# A nanobody against a Solitalea (2Fe-2S)-binding protein

A tryptophan in a helix near the target's C-terminus marks one edge of this site, which continues across loops and strands. The target is a (2Fe-2S)-binding protein from Solitalea, possibly a single domain of it, and the binder is a nanobody. All structures and shifts in binding here are computed, not measured.

Target: MAEKWIRIDSIEWIKTDVAQNYSIGISIINGRKVCIVKTGEELHAVQNSCPHAGGNLSHGWMEENMLICPIHRHKYNLLTGRGAEQQGDCLKTYELKQTDEGVFIKFTRSFLNPFNWFK

Starting nanobody: QVQLQESGGGLVQAGGSLRLSCATSTHNLRTYIMAWFRQAPGKEREFVAVLGAFAGLTDYANSVKNRFTISRDNAKNTVYLQMNSLKPEDTAVYYCAAQDYYLSSVYDQSNYNWGQGTQVTVSS

The predicted pose of the binder on its target:
């Protein structure tokens, strides 16, 4: 049936880096913690729990294209969710829709496995 | 809907270089997520490279990383794929694809508008 778009009501912004023009925050959407990253005007939503050891990604930072987990410095491409080559893992990313009525996140049962795209 | 036209394909020897261009109909290219995909005969269309909107984050398939570079020229409303150190296995039809940044859904191919494709043939 149709996928469900849920409005993001609030984002708790944890870090703003003016020089590199990004912000990292967290939102609780449908009972799940979602890490929200703003790069310029583009928004990205990824799982908040690091796939490696469960660290809190919203307390990490960005280096170039990569979101860095604060615990063991595992790195994930923000756009695709793909982990650095040696890691062999990936983040779940969520589809977002920015509209005049607000920002919406799509919750579905499936998430594409980006690892297969890069083999 | 944004319109896309690829060009720059052709025949090249292994080890050579080629630059693909994707002319777009938009006046606001920087607001699009742009991607290149390729399809060899009898194979599924596969991801090559993606360039995010605005800040322009990038990612690449492992098979092309460090050899291919995606870029854009916002003034010319054109996206490029610079292909260096070409191999016979890079032979494919290359497609330019675009989606509006409002959708932010890199992996959902149904969100992209697609070009017609340009043939790249790498001879050994």
């Amino acid at each position: 049936m149709a996928e469900k778009w849920i409005r993001i009501d609030s984002i708790e912004w944890i870090k703003t880096d003016v020089a590199q023009n990004y912000s990292i925050g967290i939102s609780i959407i449908n009972g799940r913690k979602v890490c929200i990253v703003k790069t310029g005007e583009e928004l990205h939503a990824v799982q908040n729990s690091c796939p490696h050891a469960g660290g809190n990604l919203s307390h990490g930072w960005m280096e170039e294209n990569m979101l860095i987990c604060p615990i063991h410095r595992h790195k994930y491409n923000l756009l695709t969710g793909r982990g650095a080559e040696q890691q062999g893992d990936c983040l779940k990313t969520y589809e977002l829709k920015q509209t005049d009525e607000g920002v919406f996140i799509k919750f579905t049962r499936s998430f594409l496995n980006p690892f297969n795209w890069f083999k | 809907q944004v319109q896309l036209q690829e060009s720059g394909g052709g025949l090249v020897q292994a080890g050579g270089s080629l630059r693909l261009s994707c002319a777009t109909s938009t006046h606001n290219l920087r607001t699009y997520i742009m991607a290149w995909f390729r399809q060899a005969p009898g194979k599924e269309r596969e991801f090559v490279a993606v360039l995010g909107a605005f800040a322009g984050l990038t990612d690449y398939a492992n098979s092309v990383k460090n050899r291919f570079t995606i870029s854009r020229d916002n003034a010319k409303n054109t996206v490029y794929l610079q292909m260096n150190s070409l191999k016979p296995e890079d032979t494919a039809v290359y497609y330019c694809a675009a989606q509006d940044y409002y959708l932010s859904s890199v992996y959902d191919q149904s969100n992209y508008n697609w070009g017609q494709g340009t043939q790249v043939t790498v001879s050994s």

Numbering is sequential along each chain. Each candidate changes the parent sequence, the best nanobody so far, and replaces it only if predicted to bind better.

## CDR2 and CDR3 across the site

The first candidate combines D59N and Y107F. Binder Asp59 packs against target Asn77, Thr80 and Phe118 and hydrogen-bonds to Thr80. Binder Tyr107 bonds to that threonine's backbone and rests against target Leu112, Pro114 and Trp117. Predicted binding is greatly diminished, and no reliable pose emerges. Losing a charge and a hydroxyl may weaken the hold around Thr80.

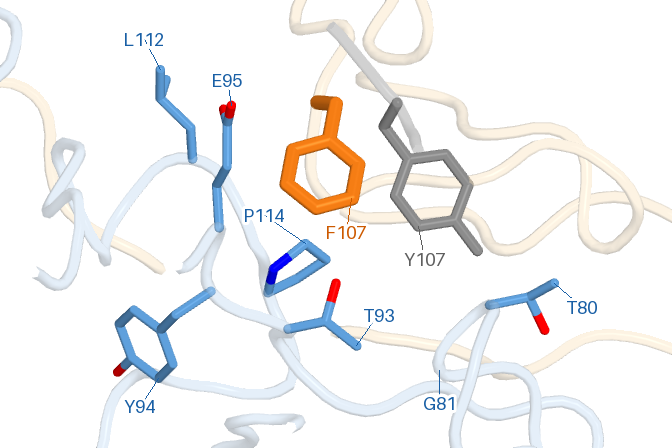
Y107F near target Thr80, Leu112 and Pro114, with the old side chain gray, the new one orange and target residues blue. Only one of the repeated predictions is pictured each time, with dashes for its possible hydrogen bonds; the discussion ignores those that don't recur across predictions.

Next come F54Y and S104D. Binder Phe54 lies against target Glu41 and Glu42, while binder Ser104 touches target Leu96 and bonds to the Leu43 backbone. My read of the prediction is a large loss in affinity. The model cannot place this nanobody confidently, perhaps because the aspartate approaches target Glu95.

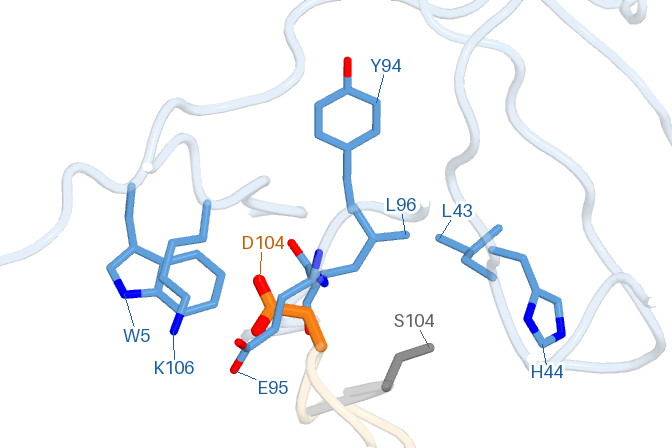
S104D laid onto the parent's pose, near target Leu43, Glu95 and Leu96.

Y101H changes a binder tyrosine that only grazes target Glu41, Glu42 and Gln98, while Y107M changes the one beside target Thr80 and Trp117. Computed binding is about unchanged, so the parent stays. The pose shifts: His101 has no steady partner, Met107 keeps only Thr80, and binder Phe37 and Phe47 leave Trp117. Binder Asn62 gains target Glu85, but the contacts hardly explain the tie.

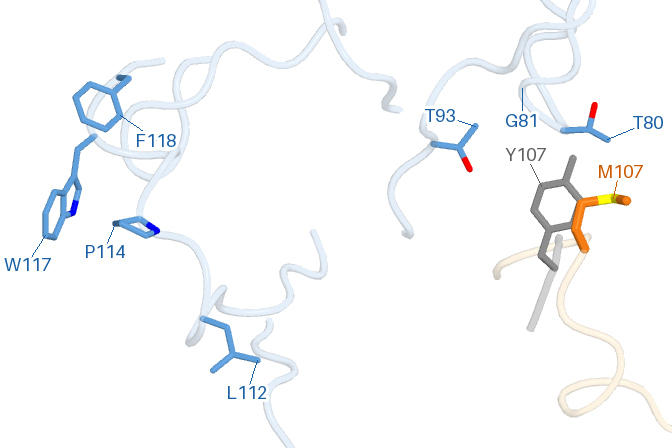
Y107M among target Thr80, Leu112, Pro114 and Trp117.

Y101D with Y107M replaces the same two tyrosines. This mutant's predicted binding is sharply reduced, with no dependable pose. Only position 101 differs from the previous candidate, so aspartate fares worse than histidine there, plausibly through repulsion from target Glu41 and Glu42.

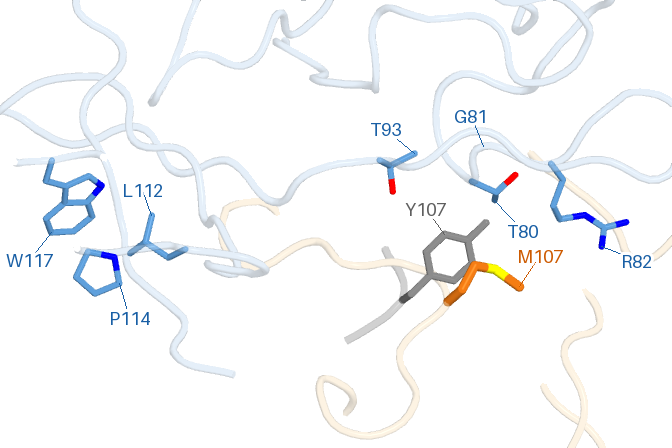
Y107M, from the Y101D candidate, near target Thr80, Pro114 and Trp117.

## Around target Lys97 and Leu79

Q99E changes a binder glutamine with no steady contact. Its companion, Y102S, changes a tyrosine that packs on target Gln98 and pairs with its backbone. The prediction points to a large gain in affinity, and this becomes the parent sequence. In a shifted pose, Glu99 forms a salt bridge with target Lys97 and touches Phe115, while Ser102 merely brushes Gln98. Binder Asp100 adds a backbone hydrogen bond with Lys97, and binder Tyr101 now lies against target Glu42, Leu96 and Gln98. The bridge may outweigh repulsion from nearby target Glu95, though the smaller serine could also help the loop settle.

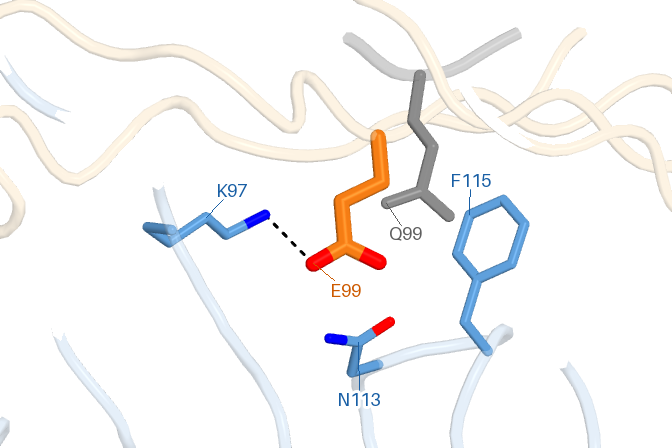
Q99E beside target Lys97 and Phe115.

The next candidate carries V50G and A55N. Binder Val50 packs against target Leu79, Phe115 and Phe118, whereas binder Ala55 has no regular partner. Relative to the parent, modelled binding deteriorates greatly, leaving no trustworthy pose. Lost packing or a disturbed CDR2 could be responsible, and this pair cannot tell us which.

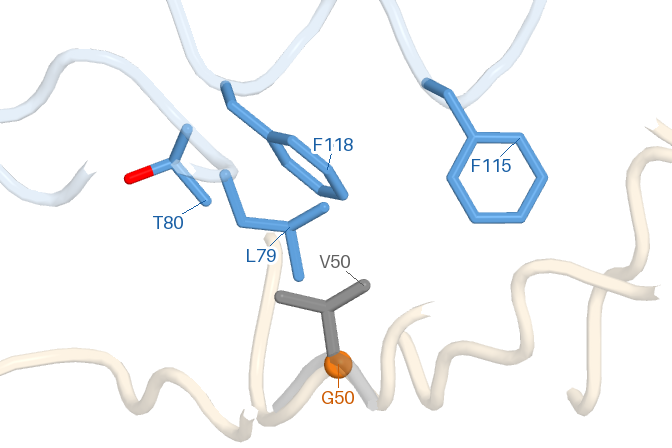
V50G laid onto the parent's pose, facing target Leu79, Phe115 and Phe118.

L57M changes a binder leucine resting on target Asn65 and Leu78. Y101I changes the tyrosine that now also hydrogen-bonds to the backbone of target Leu43 and Gln98. The mutant is predicted to bind far more weakly. Met57 adds target His44 and Leu79, but Ile101 keeps only the backbone bond to Gln98. The bridge to Lys97 disappears, as does binder Thr58's side-chain bond to Asn65. Extra packing apparently cannot offset these losses.

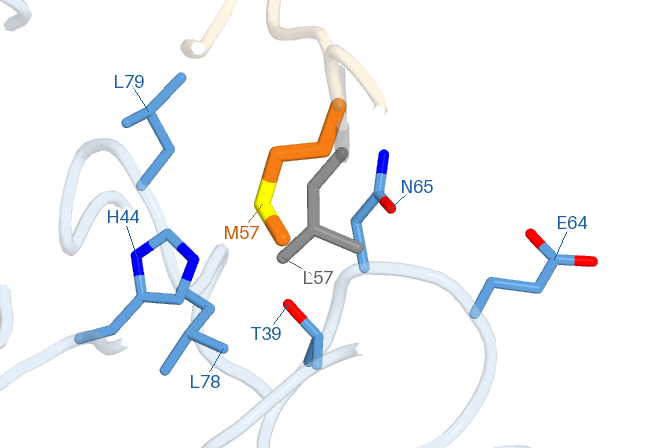
L57M among target His44, Asn65, Leu78 and Leu79.

E99R reverses the binder charge facing target Lys97, and Y101F removes the hydroxyl from the ring beside target Leu43. I read the result as a large predicted loss. The pose moves, Arg99 bridges to target Glu95 instead, and Phe101 only skims Glu41 and Gln98. One salt bridge may not substitute for another, or the missing hydroxyl may unseat the ring.

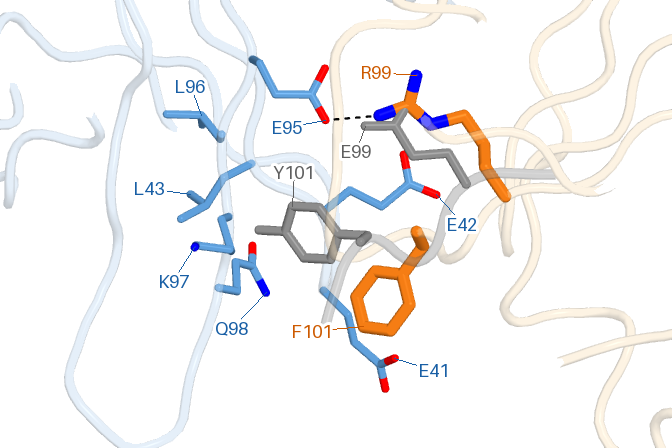
Y101F and E99R near target Leu43, Glu95, Lys97 and Gln98.

V50G, which removes the valine against target Leu79, Phe115 and Phe118, now comes with D100R, at a binder residue whose backbone bonds to target Lys97. Computed binding improves greatly, and both changes enter the parent sequence. Arg100 keeps that bond. Gly50 makes little contact, but binder Ile33 and Ala35 now pack against target Leu112, and binder Phe47 trades Phe118 for Thr80. Glycine may make room for Leu112, while arginine may suit the acidic surroundings. The earlier V50G loss therefore seems tied to its pairing with A55N or to the absence of Arg100.

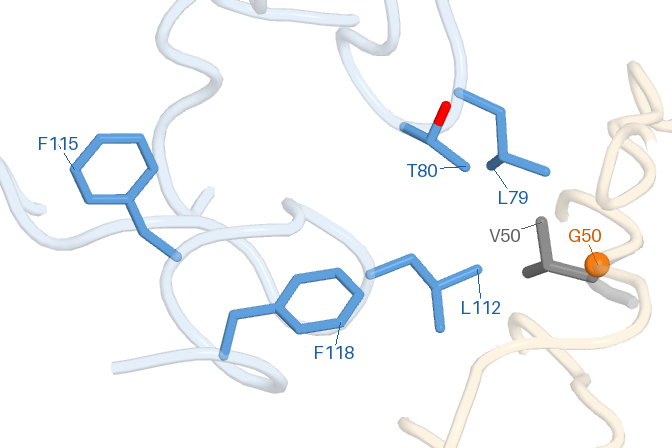
V50G near target Leu79, Leu112 and Phe115.

## The strand edge and the Asn77 to Arg82 stretch

G52D changes a binder glycine lightly touching target Glu42 and Leu79. S104W changes the serine whose backbone now pairs with target Asp100. Predicted binding is much diminished, and the pose becomes uncertain. Aspartate may repel Glu42, and either larger side chain may crowd the interface.

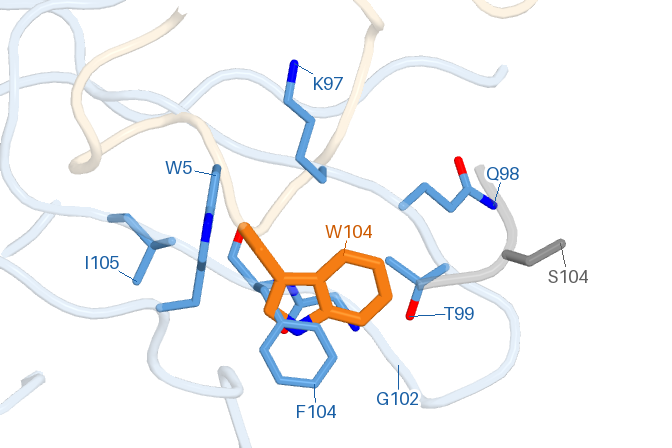
S104W laid onto the parent's pose, near target Trp5, Gln98 and Phe104.

L57T shortens the binder leucine against target Thr39, Asn65 and Leu78. Y101A trims the tyrosine spanning target Glu42, Leu43, Leu96 and Gln98. The model suggests a large loss in affinity and offers no convincing pose. Both substitutions probably leave packing surfaces uncovered.

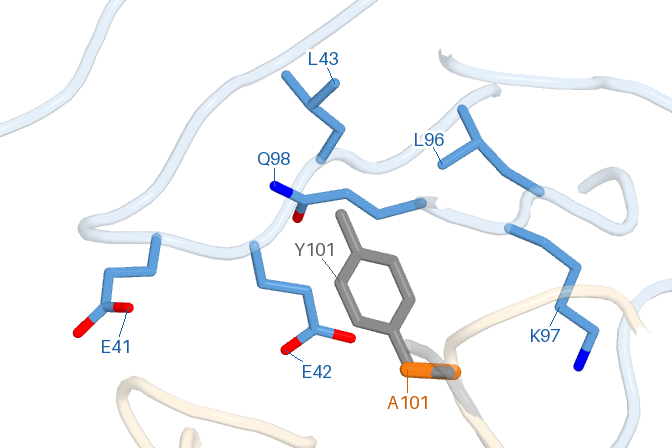
Y101A laid onto the parent's pose, near target Glu42, Leu43, Leu96 and Gln98.

D59Y replaces the binder aspartate that now hydrogen-bonds to target Asn77 and Thr80 and forms a salt bridge with Arg82. A98E replaces an alanine just grazing target Phe111. Against the parent, predicted binding falls steeply, with no secure placement. Tyrosine cannot supply that salt bridge, and glutamate may be a poor neighbour for a nonpolar ring.

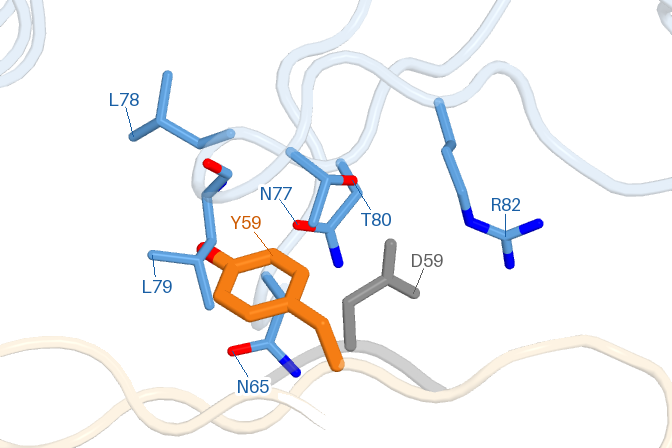
D59Y laid onto the parent's pose, beside target Asn77, Thr80 and Arg82.

G50P changes the binder glycine near target Leu79 and Leu112, and T58D changes the threonine hydrogen-bonded to target Asn65 and Asn77. This mutant's computed binding is far weaker, and its pose is unresolved. Proline may distort the binder's strand, or aspartate may upset the bonds to the asparagines.

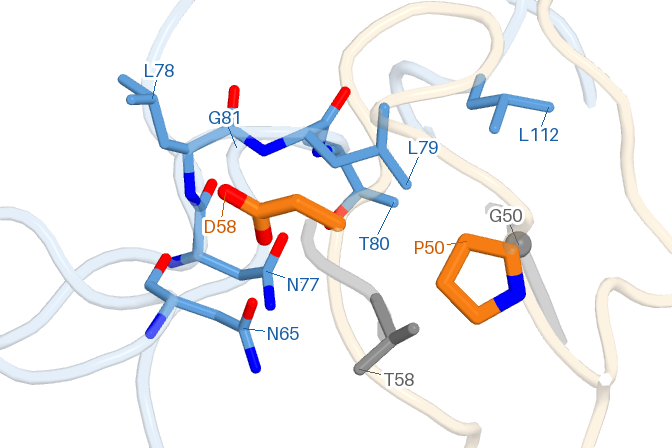
T58D and G50P laid onto the parent's pose, near target Asn65, Asn77, Leu79 and Leu112.

## Beside target Phe111

A98V enlarges the binder alanine at the fringe of target Phe111, while Y101M replaces the tyrosine bonded to target Leu43 and Gln98. My reading is a large drop in predicted affinity. Val98 still makes only glancing contact, and Met101 retains just the backbone bond to Gln98. The missing ring and hydroxyl are the likelier cause, although the changes are not tested separately.

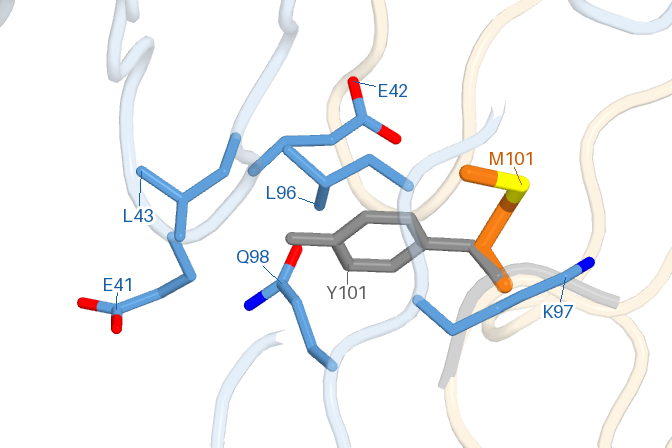
Y101M near target Glu42, Leu43, Leu96 and Gln98.

G52W puts bulk at the binder glycine beside target Glu42 and Leu79, and Y112K replaces a binder tyrosine packed against target Phe111. Modelled binding deteriorates markedly, with no credible pose. Tryptophan may not fit, and lysine gives up an aromatic contact.

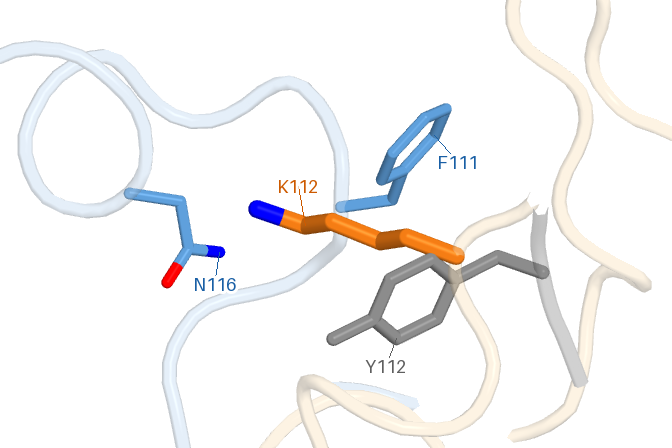
Y112K laid onto the parent's pose, beside target Phe111 and Asn116.

## What this target wants

The best design carries V50G, Q99E, D100R and Y102S. Its interface is confidently modelled, and it is predicted to bind far better than the starting nanobody.

Final nanobody: QVQLQESGGGLVQAGGSLRLSCATSTHNLRTYIMAWFRQAPGKEREFVAGLGAFAGLTDYANSVKNRFTISRDNAKNTVYLQMNSLKPEDTAVYYCAAERYSLSSVYDQSNYNWGQGTQVTVSS

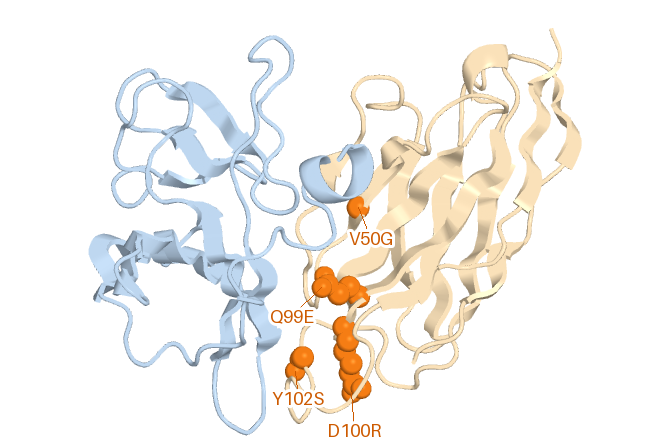
The final complex, with the target pale blue, the binder pale orange and side chains that differ from the start as orange spheres.

In CDR3, the predictions favor Glu99 opposite target Lys97, alongside Arg100 and a small Ser102. Once the loop lies against target Leu96 and Gln98, they favor Tyr101, with a ring for packing and a hydroxyl for hydrogen bonding. In CDR2, they favor nonpolar Leu57 against target Leu78, polar Thr58 at Asn65, and acidic Asp59 at Asn77, Thr80 and Arg82. Target Phe111, Leu112 and Trp117 suit nonpolar partners, supplied by binder Ile33, Ala35, Phe37, Phe47 and Tyr112, with Gly50 apparently leaving room.

The predictions disfavor acidic side chains aimed at target Glu41 and Glu42, larger residues at binder positions 52 and 104, and proline at binder position 50. Because every candidate carries two changes, most of these single-position preferences remain inferences.